# Changing a helical minibinder against a phage protein

The target is a phage protein, with the sequence: MGLLPARTAVLNYMSTVDEADTQQVMLALKSQYGREKQFTEPLFLEHLMSLECNGYLEQTGYDLDELGNLRIRYKITEDGQSAVEKYVVKEFRH

The starting binder sequence is: METEKERMLKEALRKAKRQMKKVMADYAEQLAKGGSRELGERYLAKALRVVENHMSDLVRILKEN

Here is the predicted structure of the unmutated complex.
Amino acid sequence: MGLLPARTAVLNYMSTVDEADTQQVMLALKSQYGREKQFTEPLFLEHLMSLECNGYLEQTGYDLDELGNLRIRYKITEDGQSAVEKYVVKEFRH
Amino acid sequence: METEKERMLKEALRKAKRQMKKVMADYAEQLAKGGSRELGERYLAKALRVVENHMSDLVRILKEN
Repeated sequence: MGLLPARTAVLNYMSTVDEADTQQVMLALKSQYGREKQFTEPLFLEHLMSLECNGYLEQTGYDLDELGNLRIRYKITEDGQSAVEKYVVKEFRH
Repeated sequence: METEKERMLKEALRKAKRQMKKVMADYAEQLAKGGSRELGERYLAKALRVVENHMSDLVRILKEN
């Protein structure tokens, strides 16, 4: 089996936690995807936003850290859980 | 009761979702006609612009007095 597409891997990770922001998602996927040129925060936020647009995630909050950097948090929806079961082969699900 | 900041954040979220949905829908329509690396690159450029605008909007609203 090869790696999941990054967007699908993001959704799969979100199915294992109650809530996560972009940095937590990137940290979780670093061992598998961290060597790719597109392992960047803007791209992973694009993944989260597109998943939200499809109804698989919902944004749950945002704040600024001590340096003024924006953090945006998401959680998986019921539709997102169903999508993981439908689109992710069993051995890639946690 | 909803505060003004909360209203602005909700509207920013709705705007960002509308913009992203449009970019995604346009991409899907063009992809159905035949995909290419160039089409994917155009999608990414547009999608990242939506992301950047959304982040900028949220920072501005969260920093307002």

Every structure described here, and every gain, loss or tie, is a computational estimate rather than a measurement.

## Round 1: leucine 13 to threonine

Leu13, on the binder's first helix, lies against the target's Gln59 and Tyr62. Changing it to threonine is predicted to strengthen binding, and this variant becomes the parent sequence. Thr13 only grazes those residues, and binder Leu62 loses contact with Tyr62. The contacts do not explain the gain, though leucine may suit the polar Gln59 poorly.

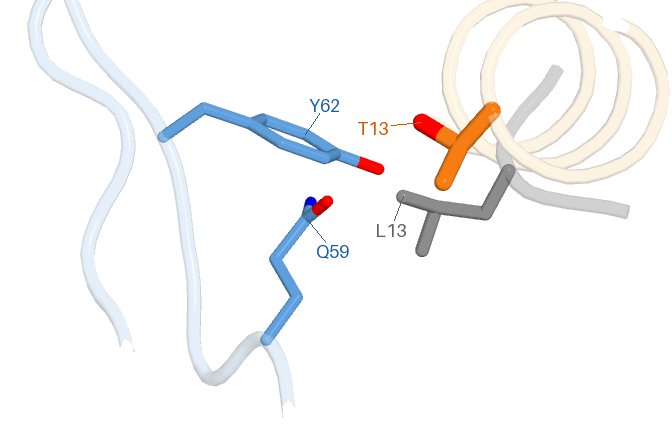
Leucine 13 to threonine beside Gln59 and Tyr62, with the old side chain gray, the new one orange and target residues blue. Throughout, dashed lines are the polar contacts of just the one model drawn; the text follows the consensus of the predictions, so the two can differ.

## Round 2: threonine 13 to histidine, histidine 54 to tyrosine

Thr13 has just that light contact, while His54, on the second helix, rests on target Met49. The pair of changes is computed to be favorable, and both carry forward. His13 hydrogen-bonds to target Glu52 and leans on Gln59. Tyr54 keeps Met49 and hydrogen-bonds to Gln59, while binder Ala47 picks up target Glu46. Either new bond could help; this round cannot separate them.

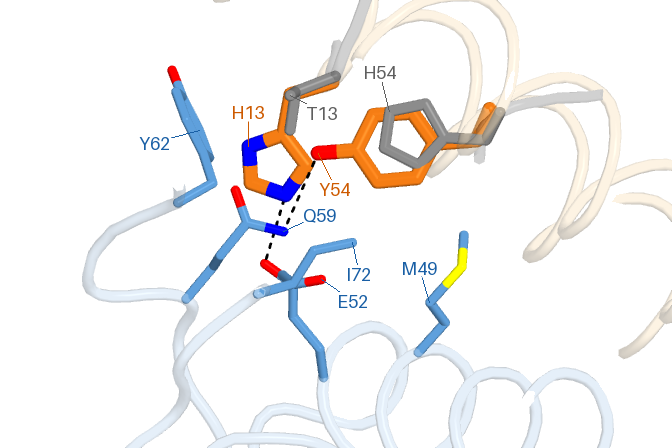
Threonine 13 to histidine and histidine 54 to tyrosine, with target Met49, Glu52, Gln59, Tyr62 and Ile72.

## Round 3: histidine 13 to alanine

Alanine removes the ring that engages target Glu52 and Gln59. The effect is computed to be neutral, so His13 stays. Ala13 scarcely reaches Gln59; elsewhere, binder Leu58 gains target Tyr62 and binder Lys17 loses target Cys53. The histidine's hydrogen bond appears dispensable, which points to Tyr54 as the likelier source of the previous gain.

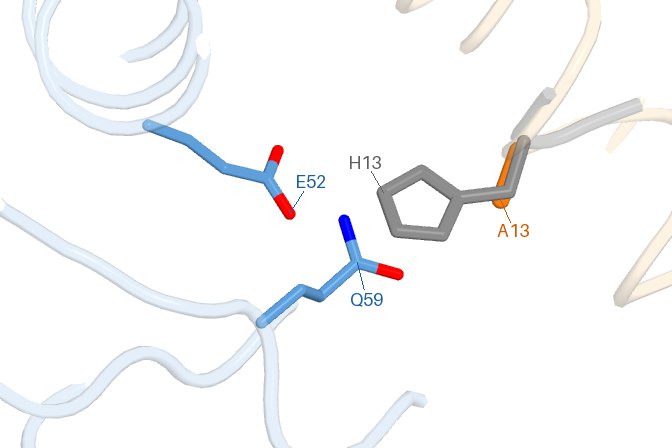
Histidine 13 to alanine, with target Glu52 and Gln59.

## Round 4: lysine 21 to proline, alanine 47 to isoleucine

Lys21, in the first helix, touches target Cys53, and Ala47, in the second, touches target Glu46. Changing both is predicted to weaken binding severely, and the parent sequence stands. No reliable complex emerges. Proline lacks the backbone NH a helix needs and is the natural suspect, but isoleucine could also crowd Glu46.

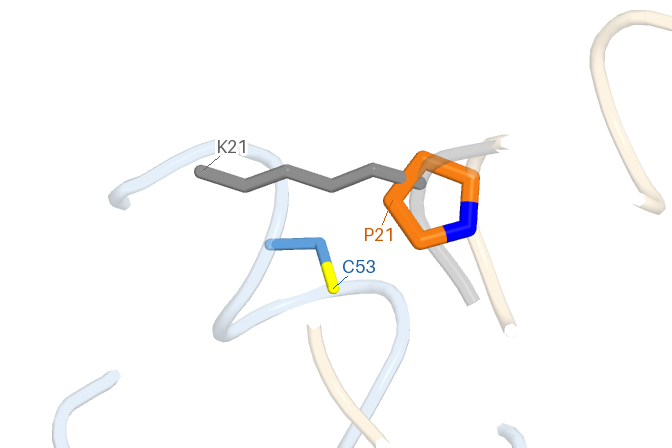
Lysine 21 to proline, with target Cys53.

## Round 5: tyrosine 54 to lysine, leucine 62 to arginine

Tyr54 bridges target Met49 and Gln59, while Leu62, near the end of the second helix, lies along target Asp63 and Leu64. This combination is computed to be highly unfavorable and is dropped. The binder docks differently, and neither new residue holds a stable contact. Flexible, charged side chains are probably poor substitutes against methionine and leucine.

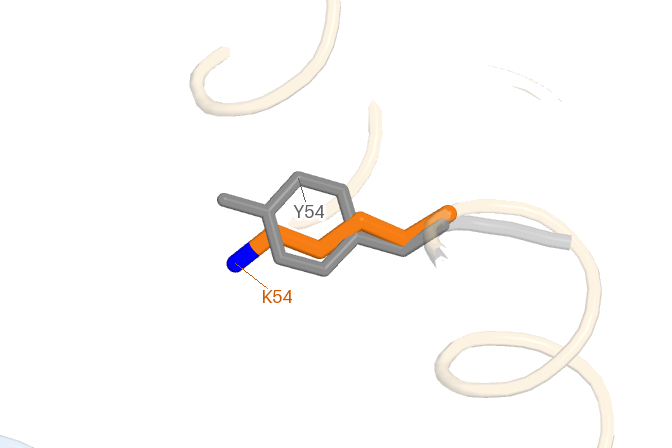
Tyrosine 54 to lysine, with the old binder laid onto the new pose and no target residue near enough to draw.

## Round 6: alanine 16 to tyrosine, valine 59 to phenylalanine

On the first helix, Ala16 just brushes target Met49; on the second, Val59 sits against target Leu70. The two aromatic replacements are predicted to weaken binding sharply, and neither is kept. The binder can no longer be placed with confidence. Perhaps one or both sites lack room for a ring.

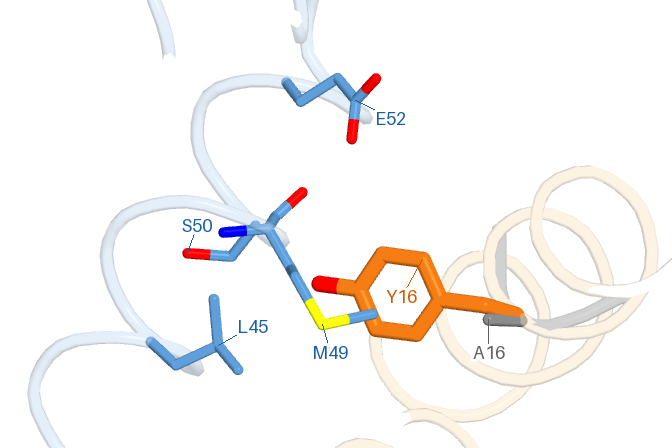
Alanine 16 to tyrosine, laid onto the earlier pose, with target Leu45, Met49, Ser50 and Glu52.

## Round 7: methionine 20 to arginine, tyrosine 54 to isoleucine

Met20, in the first helix, covers target Met49 and Cys53, and Tyr54 meets Met49 from the other helix. Together the changes are computed to be very unfavorable, so the parent sequence remains. The docking becomes uncertain. Arginine would bring charge to a nonpolar patch, and isoleucine cannot hydrogen-bond to target Gln59; either could be responsible.

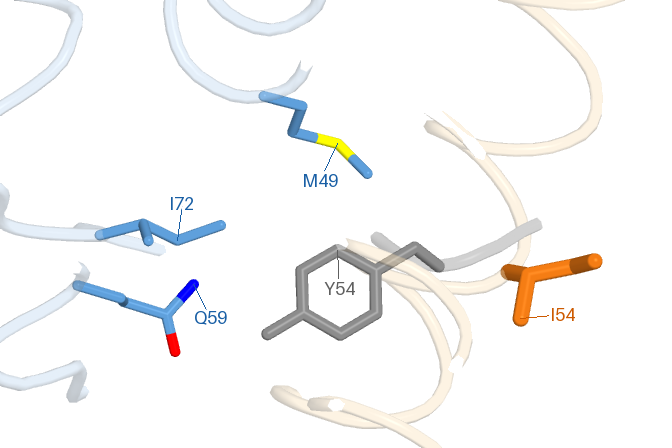
Tyrosine 54 to isoleucine, laid onto the earlier pose, with target Met49, Gln59 and Ile72.

## Round 8: leucine 9 to glutamate, glutamate 52 to lysine

Leu9, early in the first helix, contacts target Tyr62, and the binder's own Glu52, on the second, skims target Pro42. Predicted binding is essentially unchanged, and the pair is not adopted. Glu9 keeps Tyr62 and adds a hydrogen bond to it, Lys52 settles on Pro42, and binder Leu58 gains Tyr62. These sites are probably exposed enough that water offsets the added contacts.

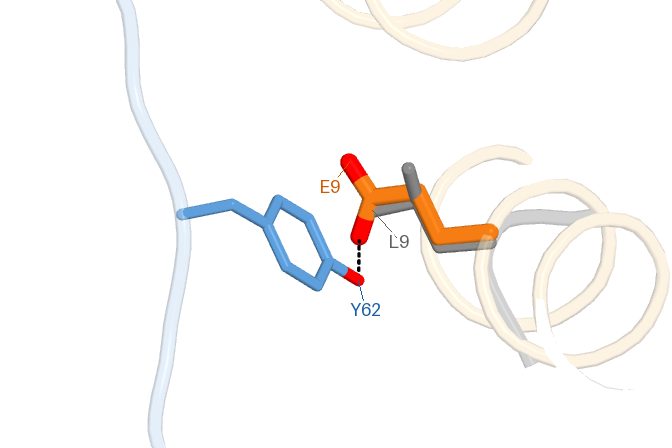
Leucine 9 to glutamate, with target Tyr62.

## Round 9: histidine 13 to tyrosine

His13, still engaging target Glu52 and Gln59, gives way to a larger ring. The computed effect is negligible, and histidine is retained. Tyr13 preserves both interactions and also leans on Glu52, while binder Lys17 loses target Cys53. With alanine, histidine and tyrosine about equal, this position seems to contribute little directly.

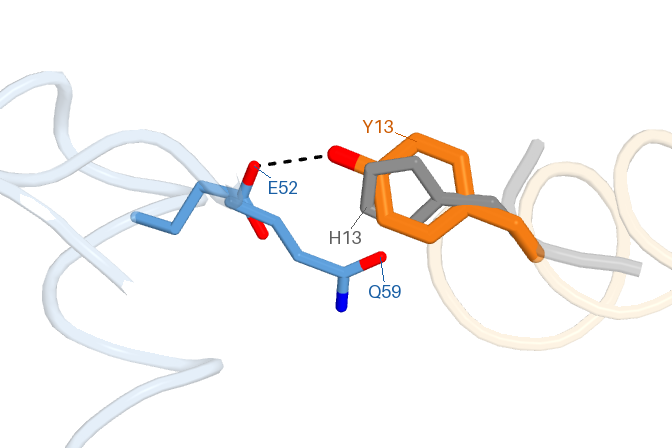
Histidine 13 to tyrosine, with target Glu52 and Gln59.

## Round 10: leucine 9 to glycine, glutamine 19 to glutamate

Leu9 rests on target Tyr62, whereas Gln19, also on the first helix, has no lasting target contact. The double change is predicted to strengthen binding and gives the new parent sequence. Gly9 hardly touches Tyr62, Glu19 stays clear of the target, and binder Leu58 gains Tyr62. That last contact also appeared in neutral rounds, so the gain remains unexplained and could come from either change.

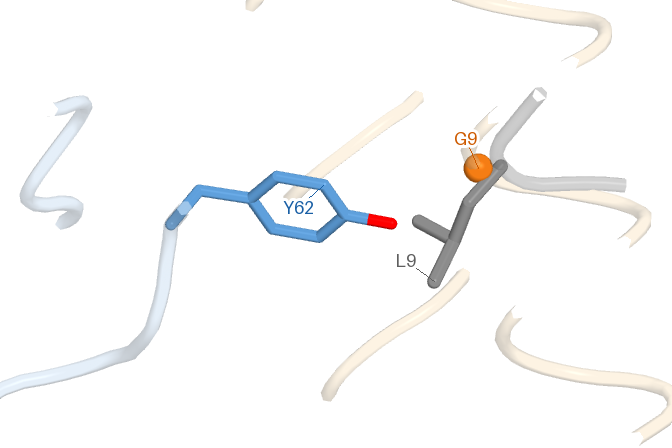
Leucine 9 to glycine, with target Tyr62.

## Round 11: methionine 55 to serine

Met55 reaches from the second helix to target Leu45 and Leu70. Shortening it to serine is computed to be roughly neutral, and the methionine stays. Ser55 makes only glancing contact with the two leucines. Neighboring binder residues may compensate, since Val51 covers Leu45 and both Leu58 and Val59 cover Leu70.

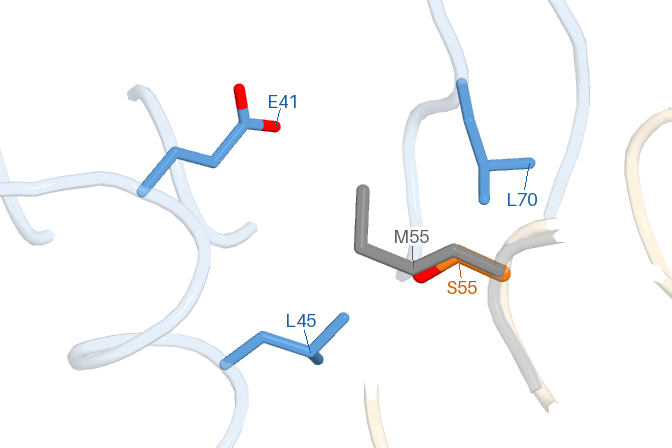
Methionine 55 to serine, with target Glu41, Leu45 and Leu70.

## Round 12: methionine 20 to isoleucine, leucine 48 to tyrosine

Met20 lies over target Met49 and Cys53, and Leu48, on the second helix, over target Pro42. These changes are computed to be unfavorable and are set aside. Ile20 keeps both partners, Tyr48 keeps Pro42 while adding target Leu43 and a hydrogen bond to Thr40, and binder Glu52 gains Pro42. However, binder Met24 loses Cys53 and binder Val51 loses Met49, suggesting that gains at the edge come at the center's expense.

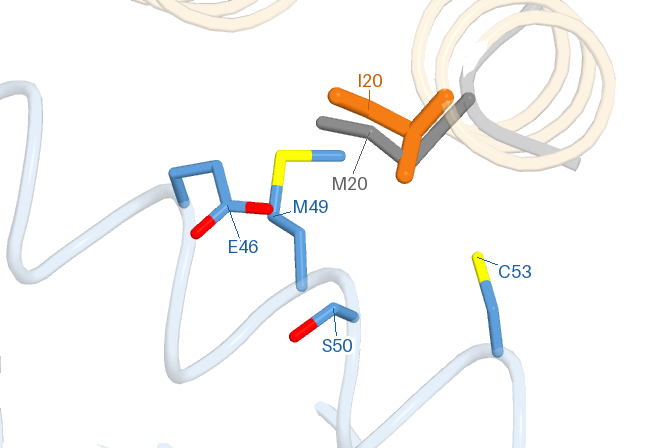
Methionine 20 to isoleucine, with target Glu46, Met49, Ser50 and Cys53.

## Round 13: leucine 44 to arginine, valine 51 to tyrosine

Both lie on the second helix: Leu44 grazes target Gln38 and Leu43, and Val51 nestles among target Pro42, Leu45, Glu46 and Met49. The variant is predicted to weaken binding and is not kept. Arg44 finds no stable partner, and Tyr51 retains only Leu45 and Met49. Binder His13 packs closer to target Glu52, but Tyr54 loses Met49 and Met55 loses Leu45, as though the ring displaces its neighbors.

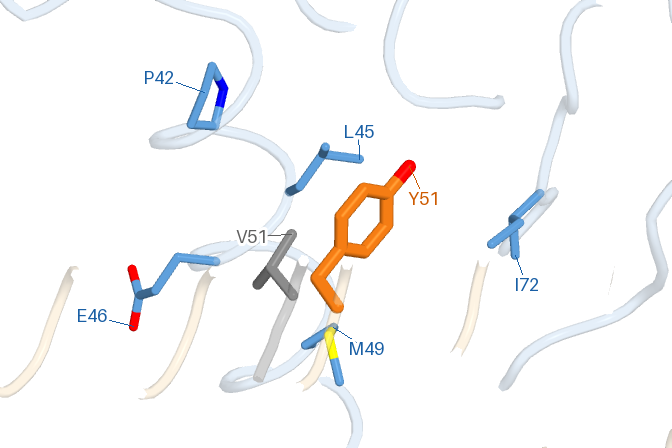
Valine 51 to tyrosine, with target Pro42, Leu45, Glu46, Met49 and Ile72.

## Round 14: lysine 5 to methionine, leucine 62 to arginine

Lys5, near the binder's N-terminus, hardly meets target Tyr62, while binder Leu62 spans target Tyr62, Asp63 and Leu64. A large weakening of binding is predicted, leaving the parent sequence in place. No trustworthy docking is found. Arg62 has now featured in two steep losses, so this site probably wants a nonpolar residue, although arginine is never tested alone.

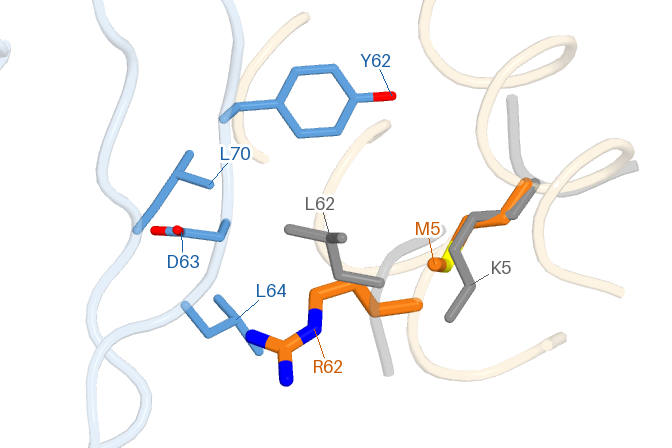
Leucine 62 to arginine and lysine 5 to methionine, laid onto the earlier pose, with target Tyr62, Asp63, Leu64 and Leu70.

## Round 15: lysine 21 to phenylalanine, valine 51 to phenylalanine

Lys21 touches target Cys53, and Val51 fills its niche beside target Pro42, Leu45, Glu46 and Met49. The two phenylalanines are computed to be strongly unfavorable and are discarded. Phe21 loses hold of the target, and Phe51 trades Pro42 and Glu46 for Ile72. Binder Met20 and Leu44 gain target Ser50 and Glu46, respectively, but Tyr54 again loses Met49. A ring at 51 looks too bulky, though Phe21 may share the blame.

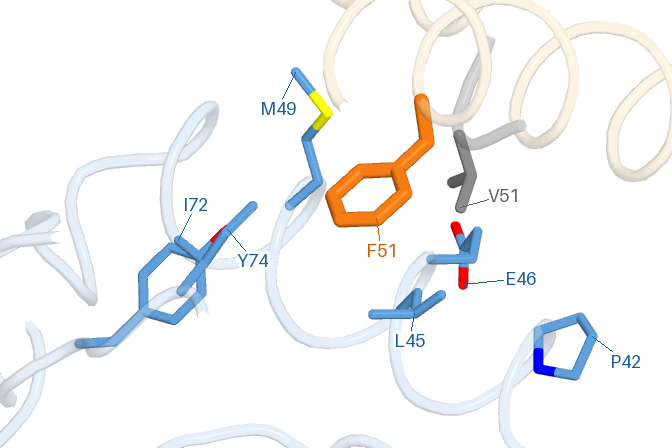
Valine 51 to phenylalanine, with target Pro42, Leu45, Glu46, Met49, Ile72 and Tyr74.

## Round 16: leucine 48 to serine, tyrosine 54 to leucine

Leu48 covers target Pro42, while Tyr54 contacts target Met49 and Ile72 and hydrogen-bonds to Gln59. This pair is predicted to weaken binding greatly and is not carried forward. Ser48 loses contact, Leu54 keeps only Met49, and binder Val51 slips off Met49. A new backbone hydrogen bond between binder Lys5 and target Tyr62 apparently cannot offset those losses.

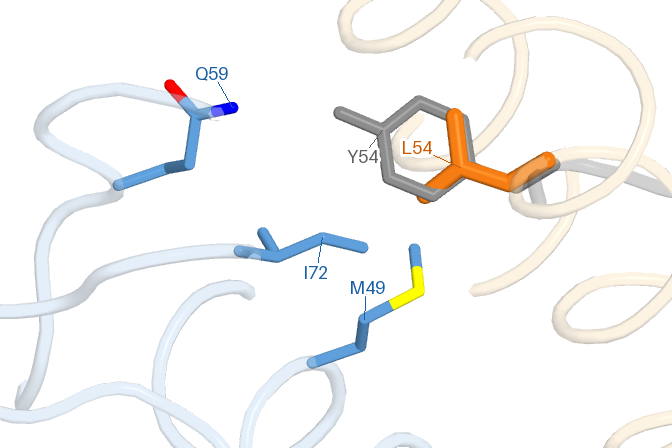
Tyrosine 54 to leucine, with target Met49, Gln59 and Ile72.

## The final design

The best design is the parent sequence from round 10: METEKERMGKEAHRKAKREMKKVMADYAEQLAKGGSRELGERYLAKALRVVENYMSDLVRILKEN

It differs from the start by Gly9, His13, Glu19 and Tyr54, and is predicted to bind far more strongly, through a confidently modelled interface.

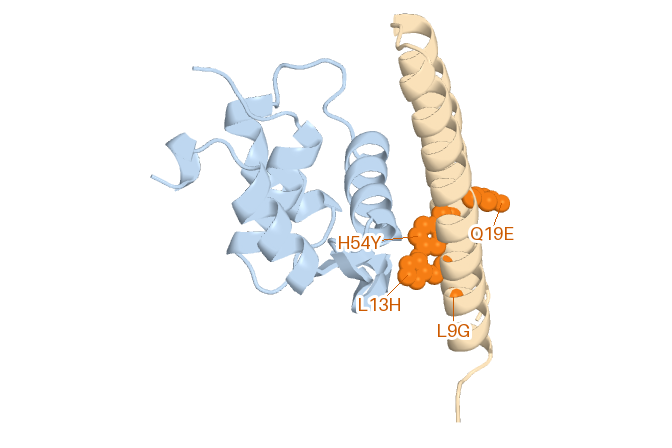
The final complex, with the target pale blue, the binder pale orange and side chains that differ from the start as orange spheres.

## What this target wants from a binder

The predictions favor nonpolar cover for the target helix around Met49 and the strands beside it. On the binder's second helix, that means leucine at 48 over Pro42, compact valine at 51, and tyrosine at 54 to pack against Met49 and hydrogen-bond to Gln59. Aliphatic Leu58, Val59 and Leu62 continue across target Tyr62, Leu64, Leu70 and Ile72. From the first helix, Met20, Met24 and the lysines at 17 and 21 surround target Cys53.

Binder positions 9, 13 and 55 accept small side chains, and extra peripheral hydrogen bonds bring no evident predicted benefit. The predictions argue against rings at 16, 21, 51 and 59, arginine at 20 or 62, proline within a helix, and replacing Tyr54 with lysine or an aliphatic residue. Each warning rests on paired changes, so those that recur, at 51, 54 and 62, are the best supported.